# Replacing residues in a minibinder against an HMA domain-containing protein

The target is an HMA domain-containing protein: MEKAILQLETLSCPSCMQKIEGALKSVNGIDKDSIKVLFNSSKVKINFDSAVTSIEEIQKAIENVGYPVLKAKVKAA

The starting minibinder is: SGPWDMFYRFLQMMADEAGGEHARRARRALERERAEFRREFERKLREAEREPEPETTEKTRIDEAGQDIAKRFLRMIERIQQ

A model of the two together, with the target as the first chain:
Amino acid sequence: MEKAILQLETLSCPSCMQKIEGALKSVNGIDKDSIKVLFNSSKVKINFDSAVTSIEEIQKAIENVGYPVLKAKVKAA
Amino acid sequence: SGPWDMFYRFLQMMADEAGGEHARRARRALERERAEFRREFERKLREAEREPEPETTEKTRIDEAGQDIAKRFLRMIERIQQ
């Protein structure tokens, strides 16, 4: 498992937590229990299996529901 | 402007998104739980400060300390809307 940390553009509404979490739960290879949407810091933290998915797929899922990703990092979980 | 005030304001925004009478009920529920939510938040914030990550900001620590509380309050709002 690897850990993704994604910096988003500033989040302005609490409901984004559910939209982003929902989008991420549909991506194969995600540890659903690891999903953290951090409203005040506008970050997402998530563990994923790099053999199944990638940081690019995670970023794409978040952007598809309307939340631009500014930076993304991957590190060992 | 303190950590609890920032997090409590976020909870108030969640309540207001419920709209109309649901928002009023959610705000009252939040006021009833305020002391307990604050105690839990401050406990979790102290725990996070014991093992700080090198890149962690204060805002990130506030968000993480409040994660479980925010999820519980969201479930309360959902019950109000039913």

All structures and binding effects here are computed rather than measured, so they may be mistaken.

1. What happens when E53K, T60N and K71L are made together? The modelled interaction gets much weaker. In the starting design, binder Glu53 forms a salt bridge with target Lys45, Thr60 hydrogen-bonds to target Ser41, and Lys71 grazes target Ile35. The candidate has no reliable placement on the target. A lysine at position 53 could repel its former partner, but the three effects cannot be separated.

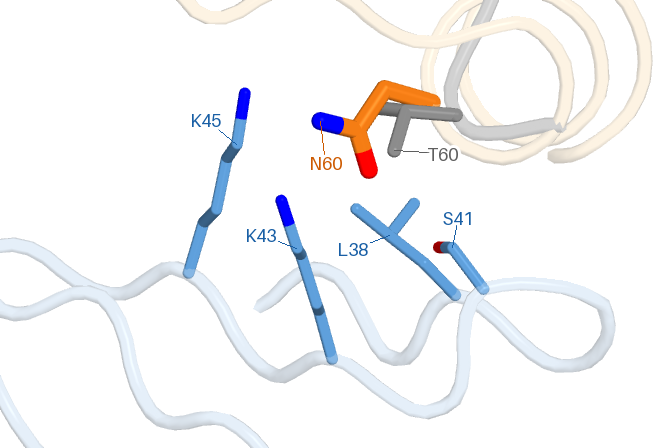
T60N overlaid on the earlier pose, with the old side chain in gray, the new one in orange, and target Leu38, Ser41, Lys43 and Lys45 in blue. Dashes in these pictures mark polar contacts in a single prediction; only those that persist from model to model count as bonds in the text.

2. How does the binder respond to M13W with Q67E? It is predicted to bind far more weakly. Binder Met13 originally rests against target Pro14, while Gln67 lightly brushes target Met17, Lys36, Val37 and Leu38. After the replacements, the binding geometry is uncertain. Tryptophan may be too bulky beside the proline, though the new charge at position 67 could also matter.

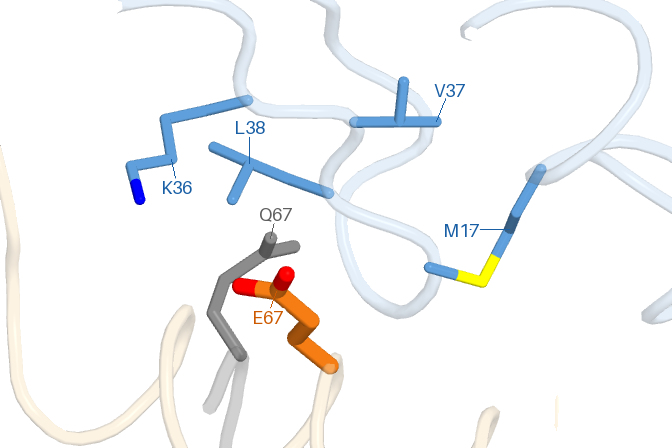
Q67E with target Met17, Lys36, Val37 and Leu38.

3. What does D68G do on its own? It is expected to hurt badly. Asp68, in the binder's third helix, has no lasting contact with the target, yet the candidate finds no dependable way to dock. Glycine generally makes helices more flexible, but the contacts do not explain this result.

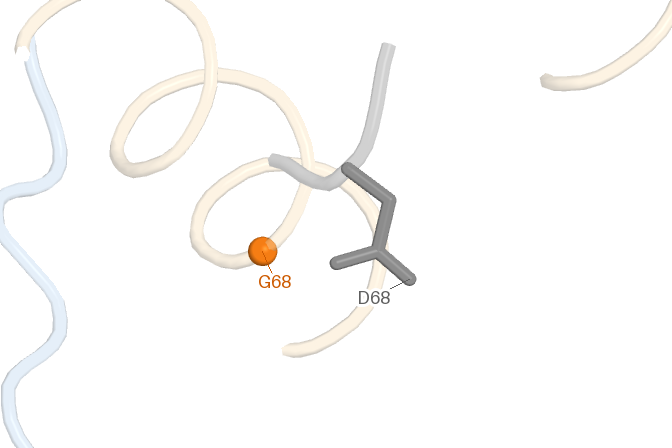
D68G overlaid on the earlier pose, with no target residue near enough to draw.

4. Does P52A make a difference? Yes, it is predicted to be deleterious. Position 52 lies in a binder loop, and neither proline nor alanine there keeps in touch with the target. Proline restricts the backbone, so an indirect effect on the loop's shape is possible, although the contacts offer no evidence for it.

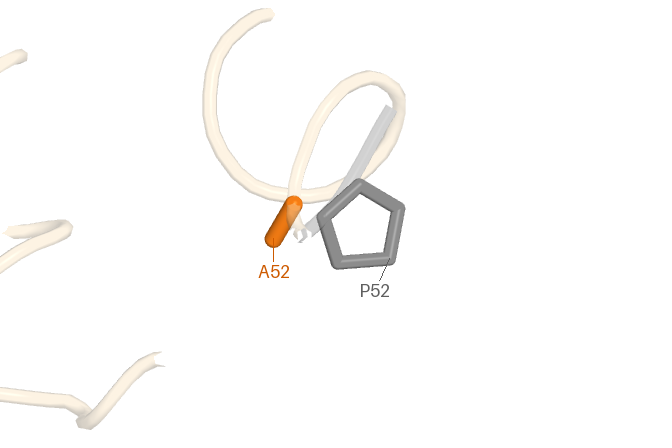
P52A with the old binder overlaid on the new pose and no target residue near enough to draw.

5. What comes of pairing E17R with E53D? The modelled interaction gets weaker. Glu17, in the binder's first helix, lies against target Pro14 and Ser15 and hydrogen-bonds to the Ser15 backbone. Arginine reverses its charge, while aspartate at binder position 53 keeps the charge but has less reach toward target Lys45. Either could contribute, and the new contacts are too uncertain to read.

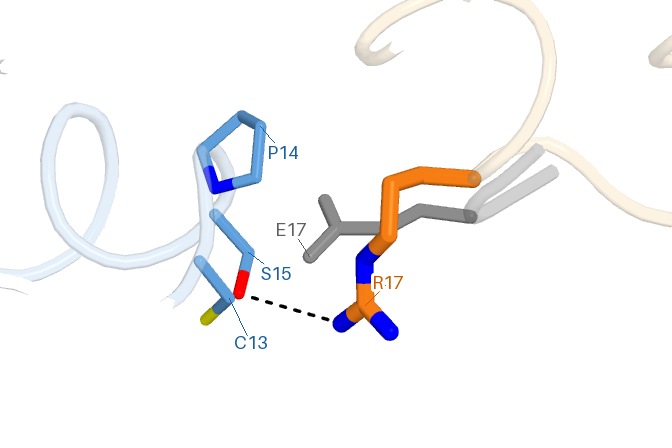
E17R with target Cys13, Pro14 and Ser15.

6. How does F10M fare? It is predicted to be strongly deleterious. Phe10, in the binder's first helix, nestles against a hydrophobic patch formed by target Pro14, Met17 and Phe39. With methionine, no convincing complex emerges. Both side chains are nonpolar, which suggests that this patch also favors the broad, rigid shape of an aromatic ring.

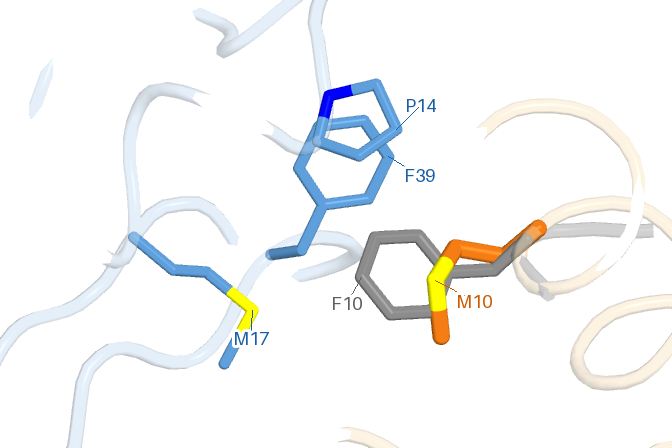
F10M overlaid on the earlier pose, with target Pro14, Met17 and Phe39.

7. What about E17R by itself? This candidate is predicted to bind more weakly, and its position on the target is unresolved. Binder Glu17 can accept a hydrogen bond from the backbone NH of target Ser15, whereas an arginine side chain is a donor. Losing that match is a plausible cause, and here no second replacement clouds the comparison.

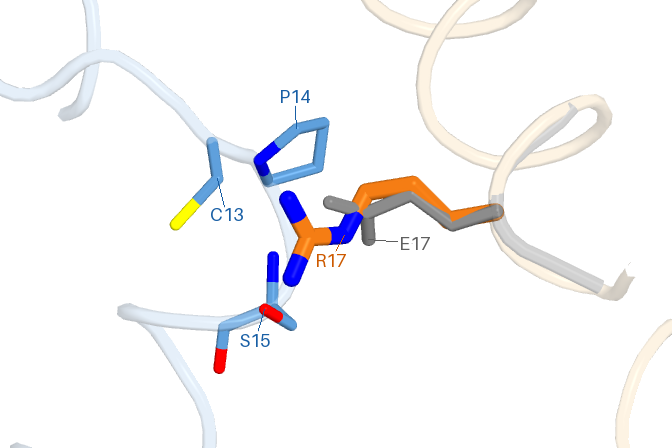
E17R overlaid on the earlier pose, with target Cys13, Pro14 and Ser15.

8. Where do E17N and E55R lead? To a much weaker modelled interaction, with no well-defined binding arrangement. Asparagine can accept hydrogen bonds, but it is shorter than binder Glu17 and uncharged, so it may fail to hold target Ser15. Binder Glu55, in a loop, has no regular partner, though an arginine there could be unwelcome near the target's lysines.

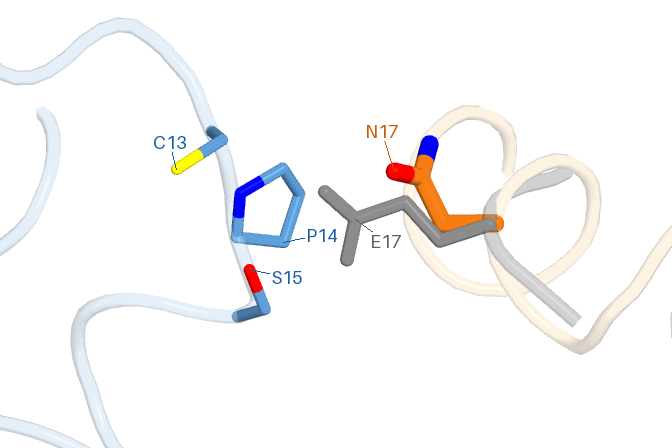
E17N overlaid on the earlier pose, with target Cys13, Pro14 and Ser15.

9. What is the combined effect of E17K, E55K and E64Q? They are expected to hurt greatly. Besides altering the contact with target Ser15, this set neutralizes binder Glu64, which leans on target Leu38 and forms a salt bridge with Lys45. The candidate cannot be placed with any certainty. Shifting so much charge toward positive probably suits this lysine-rich surface poorly.

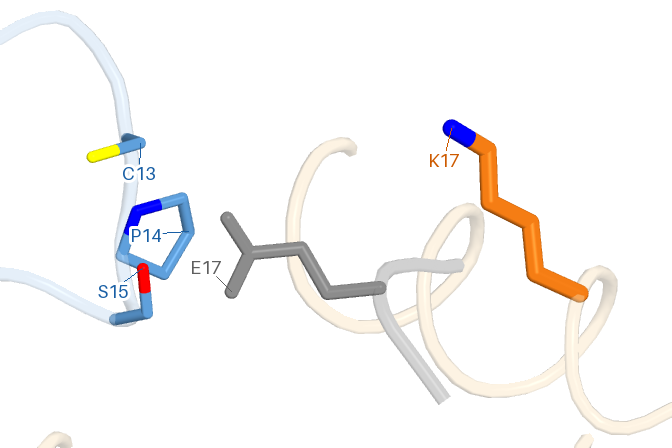
E17K overlaid on the earlier pose, with target Cys13, Pro14 and Ser15.

10. Does Q67N shift the balance? It is predicted to be neutral. Where binder Gln67 only skims the surface, the shorter asparagine sits against target Lys36 and hydrogen-bonds to the Val37 backbone. Binder Lys71 also gains a hydrogen bond to the target Ile35 backbone, and Glu78 gains one to target Gln18. These extra contacts bring no clear computed advantage, so the starting sequence remains the working design.

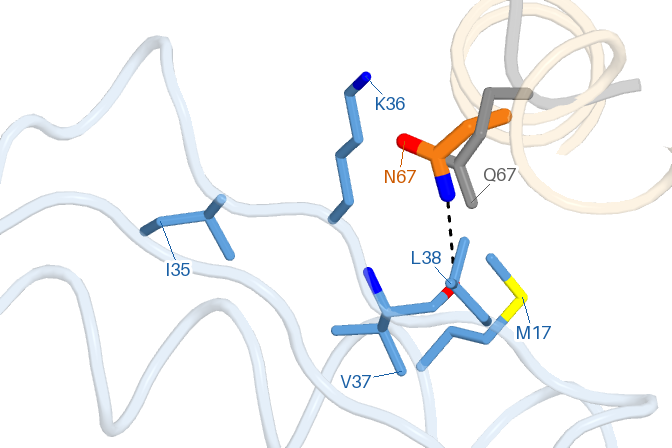
Q67N with target Met17, Ile35, Lys36, Val37 and Leu38.

11. How do M6L and E17H perform together? The pair is predicted to be highly deleterious. In the working design, binder Met6 touches target Asn40 and Glu17 engages target Pro14 and Ser15, but the candidate yields no trustworthy contacts. Histidine lacks glutamate's negative charge and may be a poor stand-in, though the branched leucine could share responsibility.

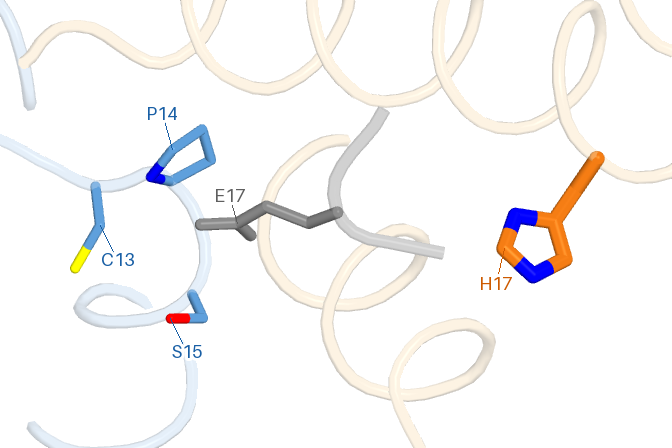
E17H overlaid on the earlier pose, with target Cys13, Pro14 and Ser15.

12. What follows from E17L plus D63G? Binding is predicted to be far weaker, with no settled docking position. Binder Asp63 fits against target Leu38, Phe39 and Asn40, and hydrogen-bonds to the backbone of Phe39, Asn40 and Ser41 as well as the Asn40 and Ser41 side chains. Glycine has no side chain to supply this network, and leucine's cannot hydrogen-bond to target Ser15. Either loss could be costly.

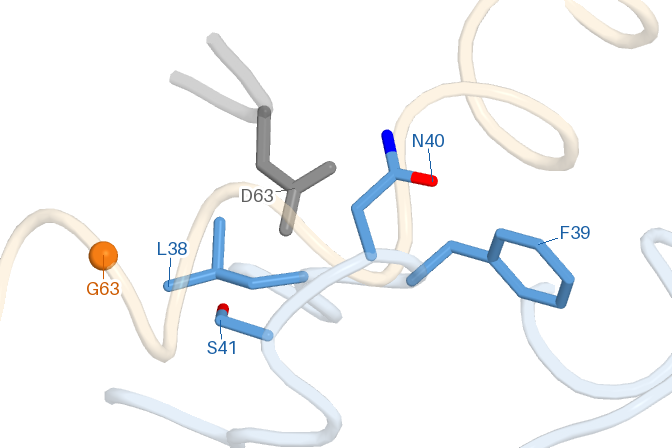
D63G overlaid on the earlier pose, with target Leu38, Phe39, Asn40 and Ser41.

13. What happens with E55D and T60D? The modelled interaction gets much stronger, and this candidate becomes the working design. Binder Asp60 keeps threonine's hydrogen bond to target Ser41 and adds another through its own backbone. It also settles against target Leu38 and Lys43 and forms salt bridges with Lys43 and Lys45. Binder Asp55 pairs with target Lys73 and Lys75, where glutamate had no steady partner, and binder Glu17 gains a hydrogen bond to the target Ser15 side chain. Well-placed negative charges likely explain the gain, though neither replacement is tested alone.

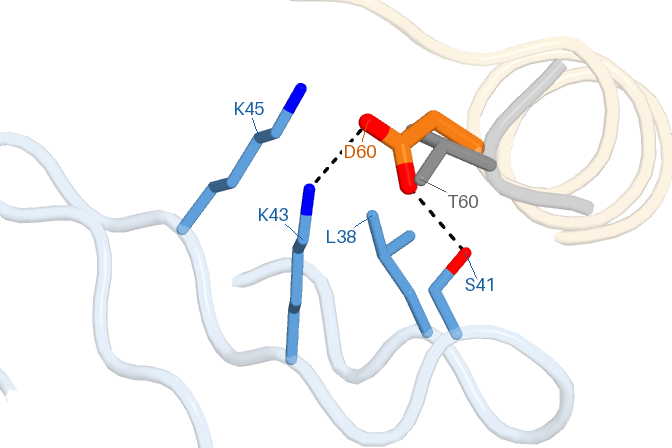
T60D with target Leu38, Ser41, Lys43 and Lys45.

14. Does A70S matter? It is expected to help, and it joins the working design. The replacement adds a hydroxyl group in the binder's third helix, but neither alanine nor serine makes a persistent contact with the target. The contacts leave this improvement unexplained.

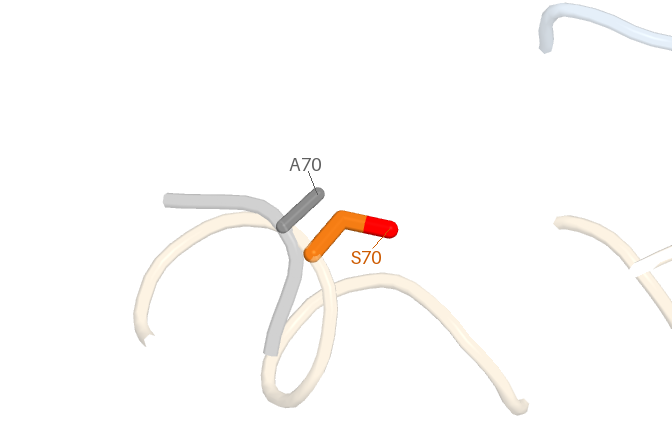
A70S, with no target residue near enough to draw.

15. How does a candidate carrying M6A, F10I and E49M compare? It is predicted to bind more weakly and is set aside. Binder Ala6 loses methionine's contact with target Asn40, and Ile10 reaches target Phe39 but no longer Pro14 or Met17. Position 49, in the second helix, has no steady contact either way. Binder Glu17 and Gln67 pick up contacts with target Pro14 and Lys36, respectively, but these apparently do not make up for the thinner packing.

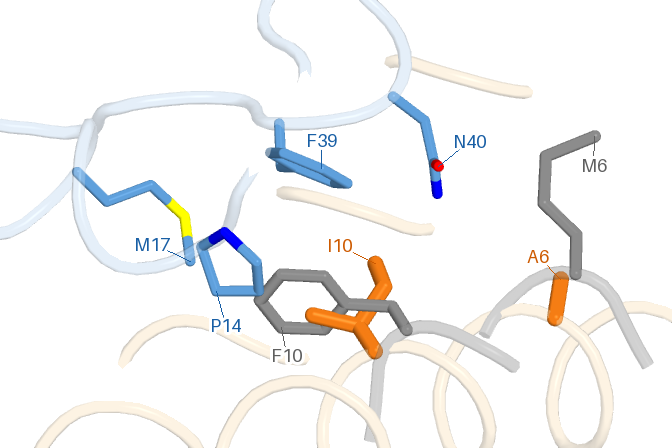
F10I and M6A with target Pro14, Met17, Phe39 and Asn40.

16. What do M14F, I62V and E64M bring? They are expected to hurt, so the working design stands. Binder position 14 still meets target Pro14, and position 62 still only brushes target Asn40. Met64 keeps glutamate's contact with target Leu38 but loses both the Lys36 contact and the Lys45 salt bridge. Binder Glu17 and Gln67 again gain contacts with target Pro14 and Lys36. The missing charge pair is the most visible suspect, although it is not isolated.

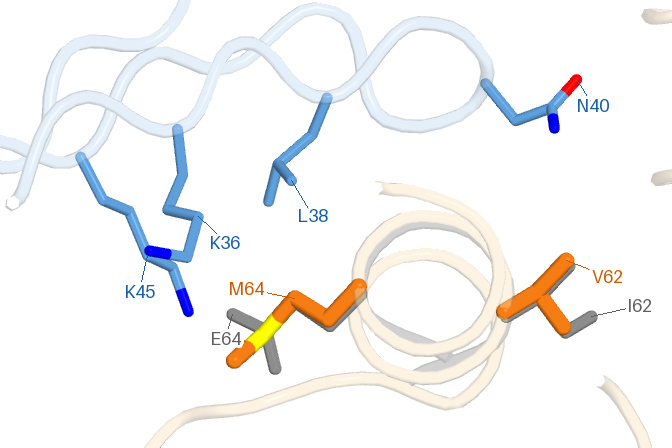
E64M and I62V with target Lys36, Leu38, Asn40 and Lys45.

17. What results from Y8W, D68G and L74K? The candidate is predicted to bind more tightly, and all three replacements are kept. Binder Lys74 lies against target Gln18, as leucine did, while positions 8 and 68 have no stable target contact before or after. Binder Glu17 regains its contact with target Pro14, but the contacts say little about which replacement is responsible. D68G alone is predicted to be very harmful in the starting design, so its effect may depend on the surrounding sequence or be outweighed here.

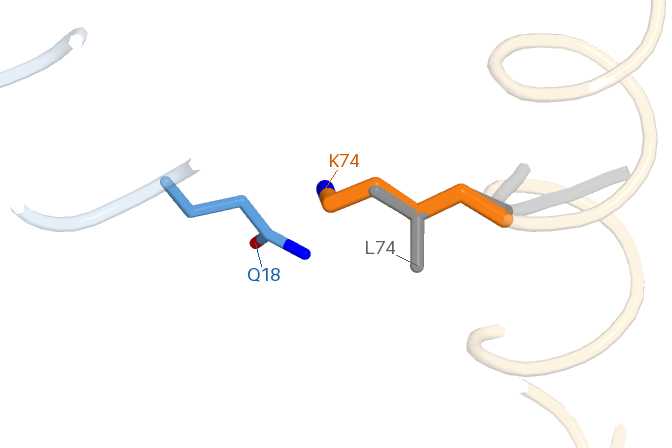
L74K with target Gln18.

The best design overall carries Y8W, E55D, T60D, D68G, A70S and L74K. Its interface is modelled with confidence, and it is predicted to bind far more tightly than the starting design.

Its sequence is: SGPWDMFWRFLQMMADEAGGEHARRARRALERERAEFRREFERKLREAEREPEPDTTEKDRIDEAGQGISKRFKRMIERIQQ

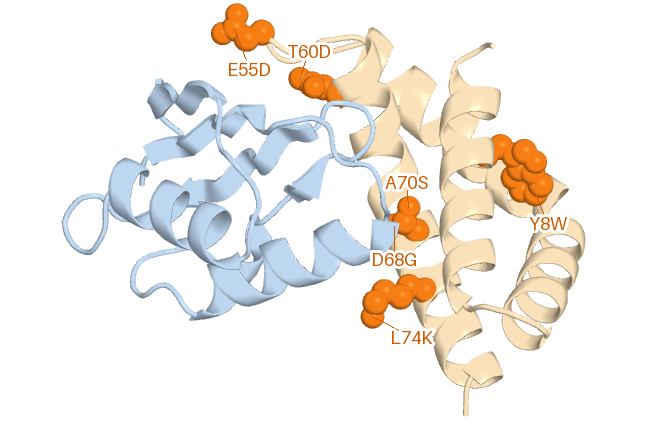
The whole final complex, with the target in pale blue, the binder in pale orange, and side chains that differ from the start as orange spheres.

The predictions favor a binder that presents acidic side chains to this target's lysines. In the final model, binder Asp60 pairs with target Lys43 and Lys45, Glu64 with target Lys36 and Lys45, Asp55 with target Lys75, and Glu53 with target Lys3. Binder Asp63 holds the target loop from Phe39 to Ser41 through hydrogen bonds, with binder Lys59 resting alongside. Position 67 accepts either glutamine or asparagine, each able to hydrogen-bond to the target Val37 backbone.

On the binder's first helix, the predictions favor an aromatic Phe10 against target Pro14, Met17 and Phe39, flanked by the binder's Met6, Met13 and Met14. They also favor glutamate at position 17 to hydrogen-bond with target Ser15, since every candidate that replaces it is predicted to bind more weakly.

They argue against removing the ring at position 10 or putting arginine at 17. With less certainty, because those replacements come in groups, they also disfavor tryptophan at 13, positive charge at 53 or 55, and loss of the acidic side chains at 63 and 64.